# Editing a minibinder against the terminase small subunit

Target, the terminase small subunit (possibly a single domain of it): MSVFALEQQLNKSKQAIDLRNLALKLSENAEFKKVILDEFCVKECARYAQLSADPTLSAEDRANSLALAQAAGHLKRYLSVLVRMGDVAESDLVNLQEQIELARAEEGAE

Starting design, an 89-residue minibinder: SSFFKELSKIAAKAFVQTFAFILQILKKSGLSKKDKKEFLSFFLEILKSFEEALESSSDDDDDEAKEILAAVKSLIESFEEELEEVEKS

Here is the predicted structure of the unmutated complex.
């Protein structure tokens, strides 16, 4: 793998770690819980779930409403994914930095 | 990321609309300047990851995927504008 490709991978790993740390911090924040997790993920979710059964809507609009109700679940699942991705990135960080040092030495020796 | 690449078109559209609702909630919230900046920045980074996933998997013949990508780009601009407004206040 080239030095350029390894450095891009390092930058993405650092971004994943930063985003995981922020997701963990926000998940414990009282205002984030209230405004995002309760207001959106509970209240708006419930409203769209009711619309998904509304007979005055077309079948397509009901399906879209169900997808919107499920979006709260997708957001919460993605938050869990962010934490897992950051954990993996953090565990691999030292090895990636060593690979970059080795690749730089090999490119310089050519 | 693989998360966004695995979403159906319907789920991806719903996810886009979710961010639009979140932006309205944050704009109208009584949150502190510090919290607004942090929450807006968090969702902006998620949107940028979504954009990257859509661009890396884009098919030139897939007009629906292009529409979803355009909507994500528009949301990124709107979040950036609101973040700038919050920073000025």
């Amino acid at each position: 793998m080239s030095v350029f490709a390894l450095e891009q991978q390092l930058n993405k790993s650092k971004q994943a770690i930063d985003l995981r740390n922020l997701a963990l911090k926000l998940s414990e924040n009282a205002e984030f819980k209230k405004v995002i997790l309760d207001e959106f993920c509970v209240k708006e979710c419930a409203r769209y779930a009711q619309l998904s059964a509304d007979p005055t809507l077309s079948a397509e609009d009901r399906a879209n409403s169900l997808a919107l109700a499920q979006a709260a679940g997708h957001l919460k699942r993605y938050l869990s994914v962010l934490v897992r991705m950051g954990d993996v990135a953090e565990s691999d960080l030292v090895n990636l930095q060593e690979q970059i040092e080795l690749a730089r030495a090999e490119e310089g020796a050519e | 990321s693989s998360f966004f690449k695995e979403l159906s078109k319907i789920a991806a559209k719903a996810f886009v609309q979710t961010f639009a609702f979140i932006l309205q909630i944050l704009k109208k919230s009584g949150l502190s300047k510090k919290d607004k900046k942090e929450f807006l920045s968090f969702f902006l980074e998620i949107l940028k990851s979504f954009e990257e996933a859509l661009e890396s998997s884009s098919d030139d013949d897939d007009d629906e995927a292009k529409e979803i990508l355009a909507a994500v780009k528009s949301l990124i601009e709107s979040f950036e504008e609101e973040l700038e407004e919050v920073e000025k206040s």

The site is almost entirely helical. Binder helix 1 lies against target H74 and Y78, while helix 2 crosses target F40, A67, L68 and L75. Helix 3 covers a nonpolar patch that includes target L22, L26 and F32, bordered by K25, N29 and E31.

All structures and outcomes here are computed from models of the complex, and none is measured. Each variant is built from and compared with the parent, meaning the best design so far.

## Helix 3 and the patch around target L26

Q: Binder E38 rests against target L22, K25 and L26, forming a salt bridge with K25. Does the E38M variant gain or lose predicted affinity?

A: It loses predicted affinity. M38 keeps the same packing partners but has no charge to pair with the lysine, so the missing salt bridge is the likely cost.

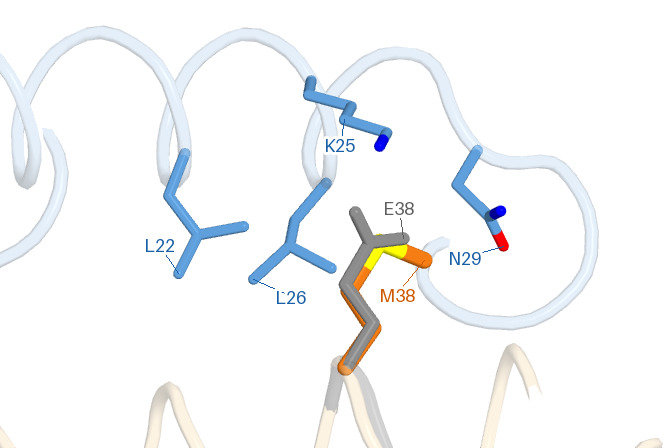
E38M beside target L22, K25, L26 and N29, with the old side chain gray, the new one orange and target residues blue. Only one of the repeated predictions is pictured each time, with dashes for its possible hydrogen bonds; the text goes by what most predictions agree on, which may be fewer bonds.

Q: Binder A14 touches target A67 and L68, while binder F42 nestles among target L19, L22, A23, L26, F32, L79 and L82. Suppose A14I and F42N are present. Is this predicted to be a poorer binder?

A: Yes, a far poorer one, with no reliable placement on the target. A small polar amide probably cannot replace a ring in such oily surroundings, although A14I may contribute.

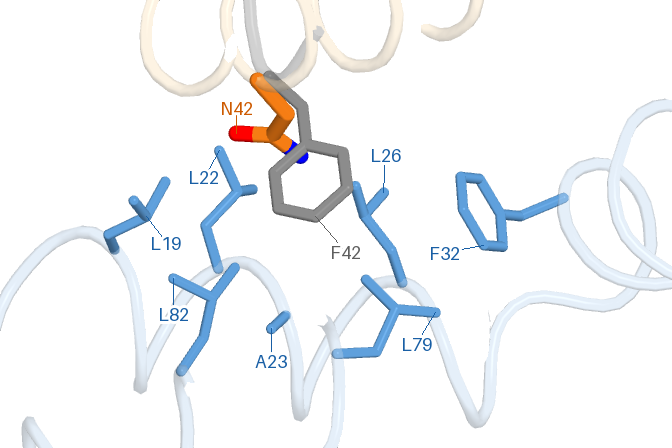
F42N laid onto the parent's pose, among target L19, L22, A23, L26, F32, L79 and L82.

Q: Next to binder F42 in that patch, binder F43 contacts target F32, I36 and L75. What is the call on F42L with F43L: keep, cut or indifferent?

A: Cut; predicted binding worsens sharply, and the docking becomes uncertain. Leucine is still nonpolar, which suggests that size or ring shape matters at one or both positions.

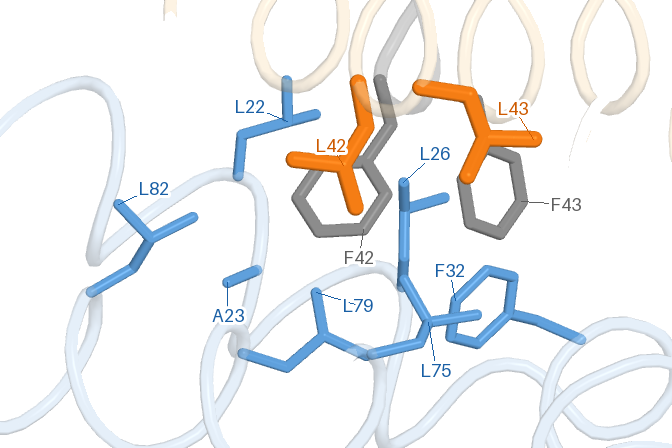
F42L and F43L with target L22, A23, L26, F32, L75, L79 and L82.

## Helix 1 and the other nonpolar contacts

Q: Binder F3 leans on target H74 and Y78, and binder E38 pairs with target K25. Would F3H with E38F help or hurt the modelled interaction?

A: Hurt, severely. No dependable bound arrangement emerges. One edit makes a ring more polar and the other removes a charge, and either could be responsible.

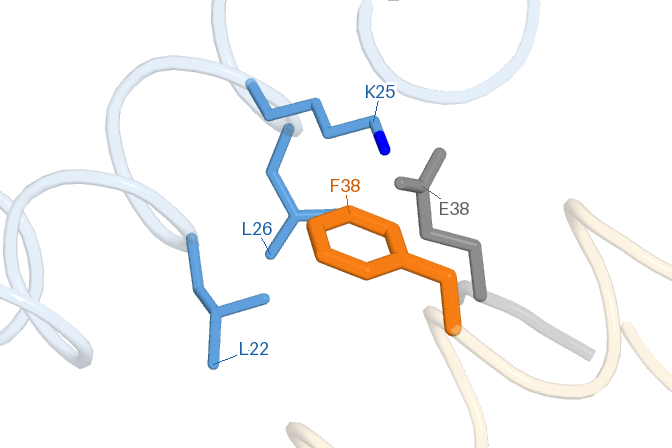
E38F beside target L22, K25 and L26.

Q: F3Y adds a hydroxyl to the binder ring that meets target H74 and Y78. Does predicted affinity rise or fall?

A: It falls. Y3 keeps both contacts, reaches target R77 and hydrogen-bonds to H74. These contacts do not explain the loss: an extra hydrogen bond is no guarantee of improvement.

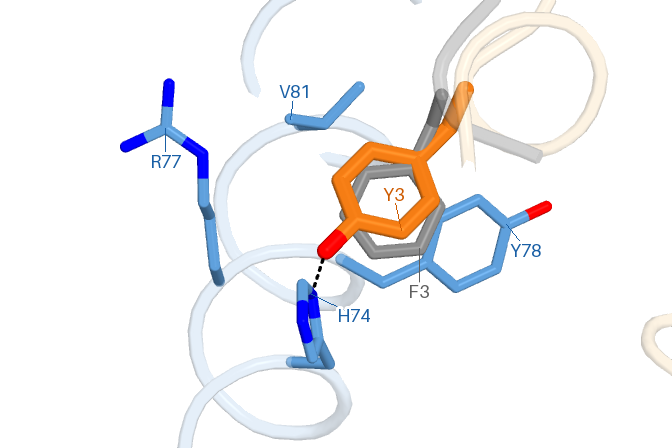
F3Y with target H74, R77, Y78 and V81.

Q: Binder L31, in a loop, touches target E31 and V35. Suppose L31F comes with F3P, which replaces the ring against target H74 and Y78. Is binding expected to be poorer?

A: Yes, much poorer, and the model cannot place the binder with confidence. Proline removes an aromatic surface and may disturb helix 1, while phenylalanine may crowd the loop.

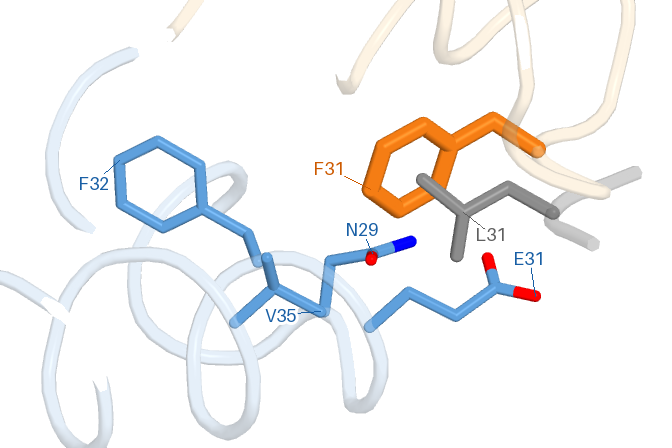
L31F near target N29, E31, F32 and V35.

Q: Now F3Y, at the contact with target H74 and Y78, accompanies L31F, at the contact with target E31 and V35. Keep, cut or indifferent?

A: Cut; predicted binding is far worse, with no trustworthy pose. F3Y alone costs less, so L31F appears to add harm of its own, at least in this pairing.

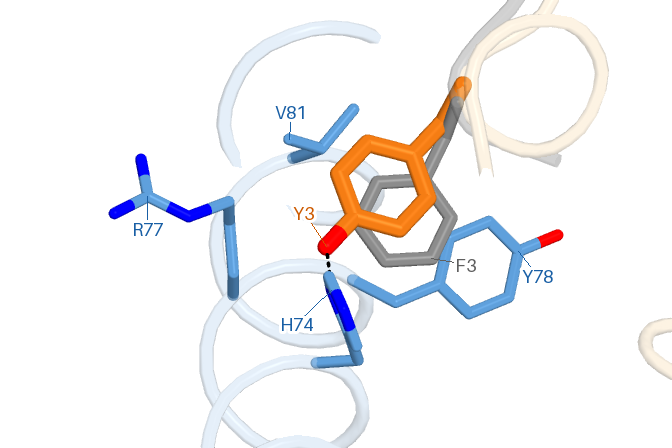
F3Y beside target H74, R77, Y78 and V81.

Q: F42A reduces the binder ring among target L22, L26, F32 and their neighbours to a methyl group. Would it help or hurt in the prediction?

A: Hurt, greatly. The binder no longer has a well-defined seat. This edit stands alone, so it points to F42 as an anchor whose space alanine probably leaves unfilled.

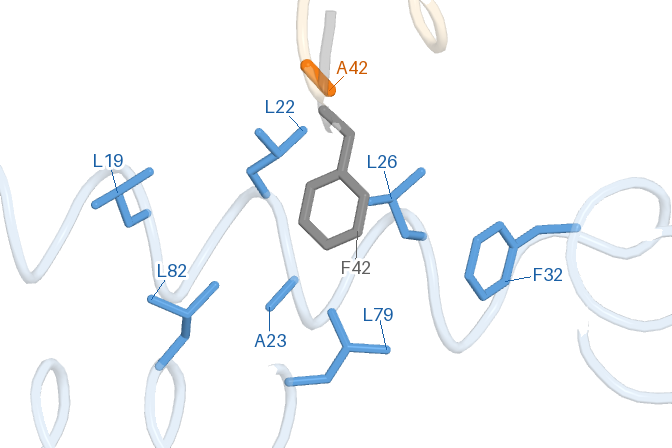
F42A among target L19, L22, A23, L26, F32, L79 and L82.

Q: Binder F3 and F4 both press on target Y78, and F3 also meets target H74. Does a variant with F3L and F4E gain or lose computed affinity?

A: It loses a great deal, and its placement is unresolved. Stripping both rings from target Y78 is a plausible cause, though the two edits cannot be separated.

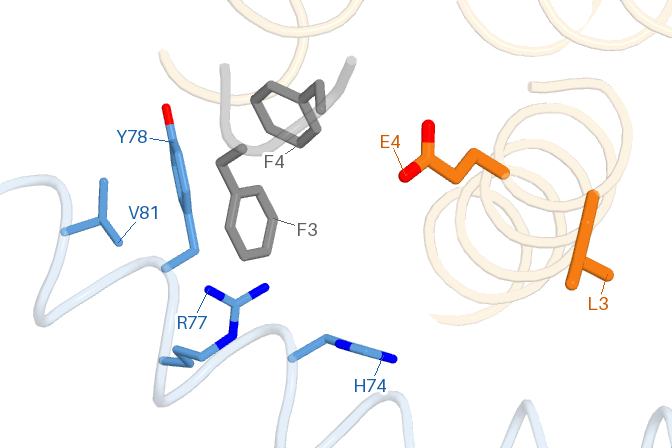
F3L and F4E laid onto the parent's pose, with target H74, R77, Y78 and V81.

Q: Suppose F42Y puts a hydroxyl on the binder ring surrounded by target leucines, A23 and F32. Does the model give a poorer binder?

A: Yes, poorer by a wide margin, without a convincing complex. The hydroxyl probably finds neither room nor a polar partner. Taken with F42A, this suggests a pocket closely matched to phenylalanine.

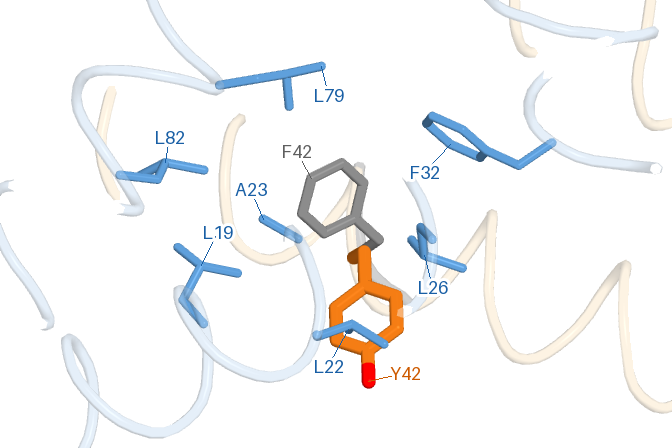
F42Y laid onto the parent's pose, among target L19, L22, A23, L26, F32, L79 and L82.

## Around target I36, F40 and Y78

Q: Binder F4 contacts target Y78, and binder T18 contacts target F40. What is the call on F4L with T18I?

A: Cut; modelled binding worsens greatly, and no pose is reliable. The lost ring at position 4 or the extra bulk at position 18 could each be to blame.

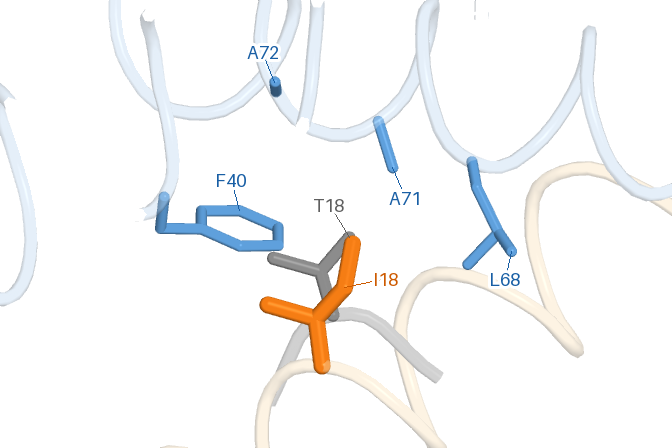
T18I with target F40, L68, A71 and A72.

Q: Binder I22, on helix 2, only grazes target I36 and L75. Would I22V help or hurt the predicted interaction?

A: Hurt. V22 brushes target I36 alone, and target L19 now packs against binder E45 instead of F42. Shortening this side chain may shift how helix 3 sits.

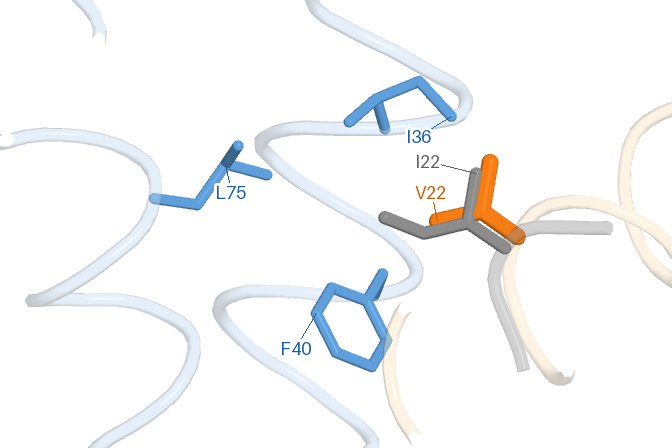
I22V near target I36, F40 and L75.

Q: F3H now appears by itself, changing the binder ring against target H74 and Y78. Is affinity predicted to be gained or lost?

A: Lost, heavily, and the bound position becomes uncertain. This edit could therefore account for the earlier result with E38F. Since tyrosine also does worse, the position seems to favor a wholly nonpolar ring.

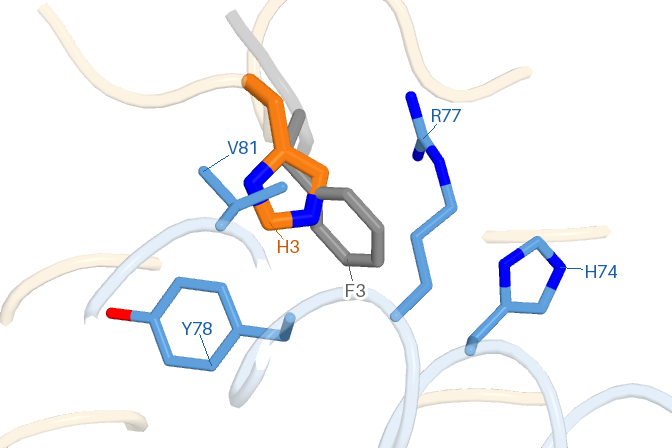
F3H beside target H74, R77, Y78 and V81.

Q: Binder Q17 lies on target L68, and binder F43 on target F32, I36 and L75. Suppose Q17D and F43Y are present. Is a poorer binder expected?

A: Yes, a much poorer one, which the model cannot dock reliably. Both edits bring more polarity to nonpolar partners, a likely penalty whose split between them is unknown.

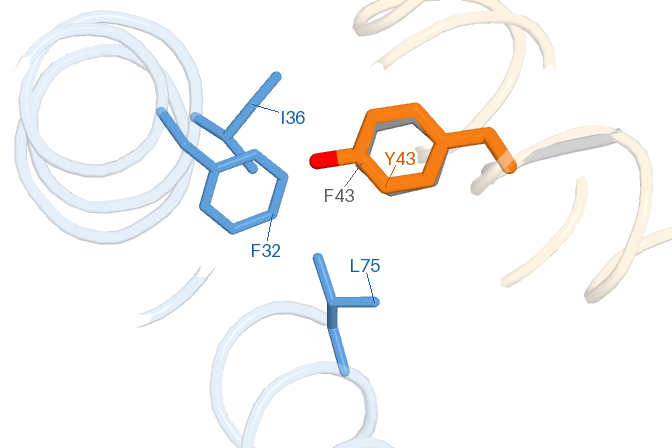
F43Y laid onto the parent's pose, with target F32, I36 and L75.

## Helix 2 and the edges of the site

Q: Binder I25 skims target V35, E39 and F40, and binder E45 just reaches target L19. Keep, cut or indifferent for I25L with E45Q?

A: Keep; predicted binding improves, and this variant becomes the parent. L25 settles against target V35 and E39, Q45 against target L19, and binder I22 against target F40. Leucine's shape may fit better, and a neutral amide may suit a nonpolar neighbour, but neither edit is tested alone.

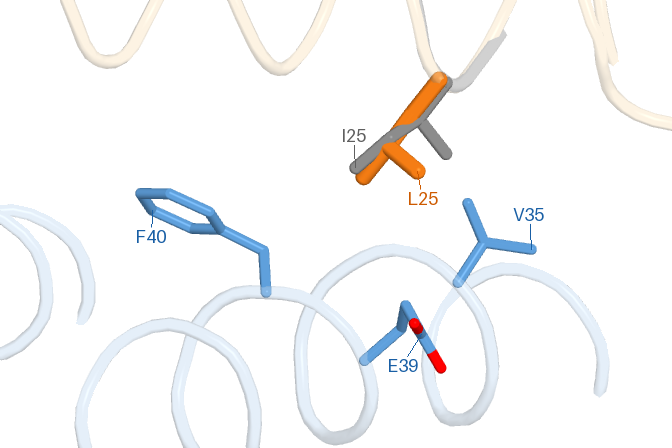
I25L with target V35, E39 and F40.

Q: In this parent, binder F21 touches target F40 and E44, while binder E38 still meets target L22, K25 and L26. Would F21Y with E38S help or hurt the computed interaction?

A: Hurt, badly. Y21 keeps its packing and hydrogen-bonds to target E44, but S38 retains only a faint touch on target L26, and binder I22 leaves target F40. Losing the salt bridge and packing at position 38 is a likely cause, consistent with E38M, though F21Y may share the blame.

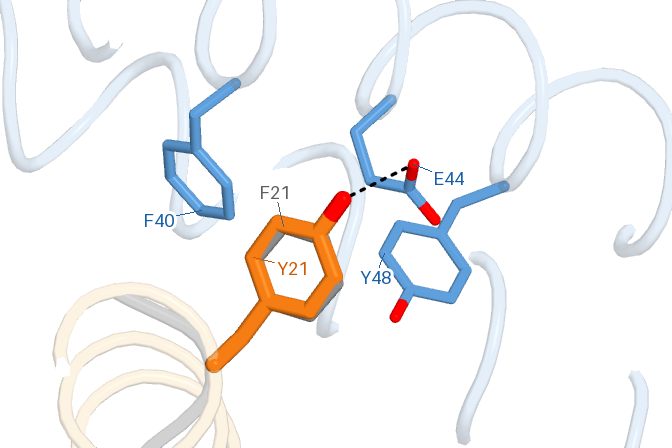
F21Y beside target F40, E44 and Y48.

Q: Binder T18 sits against target F40. Does the T18A variant gain or lose predicted affinity?

A: It gains, and the edit is carried forward. A18 still contacts target F40, so the contacts alone offer no explanation. Alanine favors helices and has no hydroxyl to bury, which may suit a tight nonpolar spot.

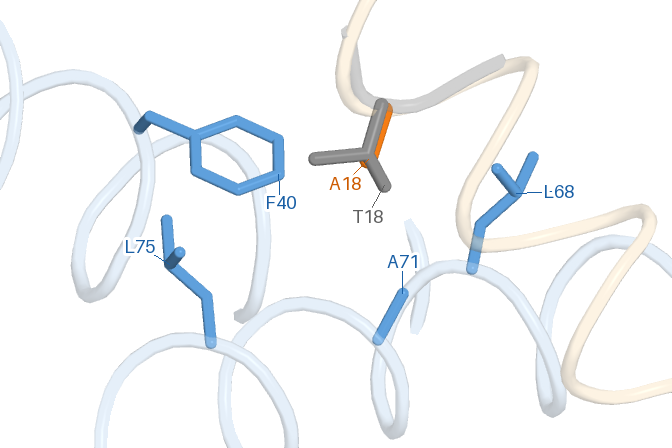
T18A with target F40, L68, A71 and L75.

Q: Binder D35, on helix 3, makes only glancing contact with target N29 and E31. Suppose D35N is present. Is the binder predicted to be poorer?

A: No, better, and D35N joins the parent. N35 hydrogen-bonds to target N29 and E31, and binder S32 gains a backbone hydrogen bond to that glutamate. The amide probably relieves repulsion between two acids while supplying a donor.

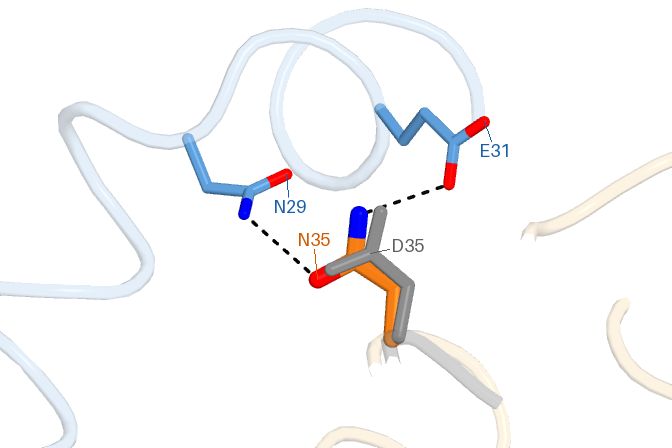
D35N beside target N29 and E31.

Q: Binder V16 has no consistent contact with the target, and binder F21 lies on target F40 and E44. What is the call on V16A with F21R?

A: Keep; binding is expected to improve, and both edits carry forward. R21 preserves the packing and forms a salt bridge with target E44. Binder L25 trades target V35 for F40, and binder F15 loses contact with target A71. Arginine's long stem and charged tip plausibly suit this mixed surface, although V16A may also contribute.

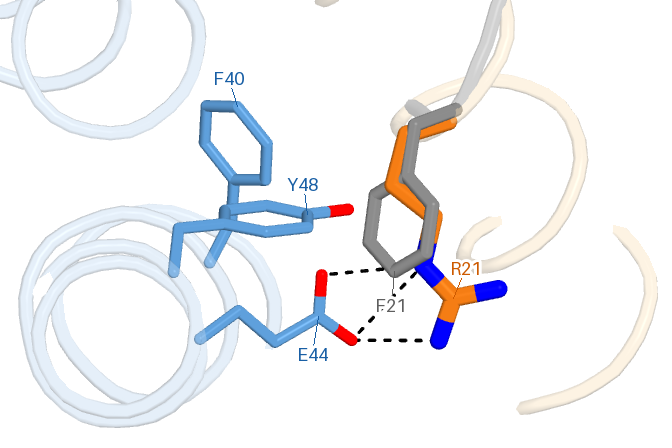
F21R with target F40, E44 and Y48.

## The interface as a whole

The best design carries V16A, T18A, F21R, I25L, D35N and E45Q. It is predicted to bind far better than the starting design, and its interface is modelled with confidence.

Final design: SSFFKELSKIAAKAFAQAFARILQLLKKSGLSKKNKKEFLSFFLQILKSFEEALESSSDDDDDEAKEILAAVKSLIESFEEELEEVEKS

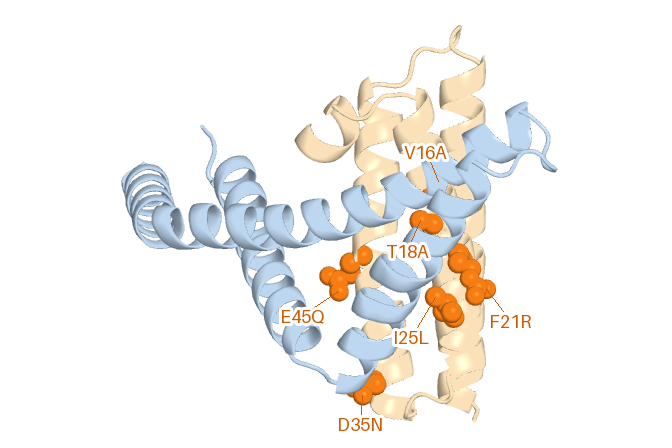
The final complex, with the target pale blue, the binder pale orange and side chains that differ from the start as orange spheres.

The predictions favor phenylalanine anchors at binder position 42, in the target's leucine-rich pocket, and position 3, against target H74 and Y78. Every replacement tried at either does worse, even tyrosine. Binder F4 and F43 also look worth preserving, though they change only alongside other edits. The models further favor keeping binder E38 for its salt bridge to target K25, and they disfavor shortening binder I22 or, less certainly, enlarging binder L31.

Around those anchors, they favor a small alanine at binder position 18, against target F40, and a neutral amide in place of an acid at position 35, facing target N29 and E31. With support only from paired edits, they also favor binder L25 near target E39 and F40, binder Q45 on target L19, and binder R21 reaching across target F40 to E44.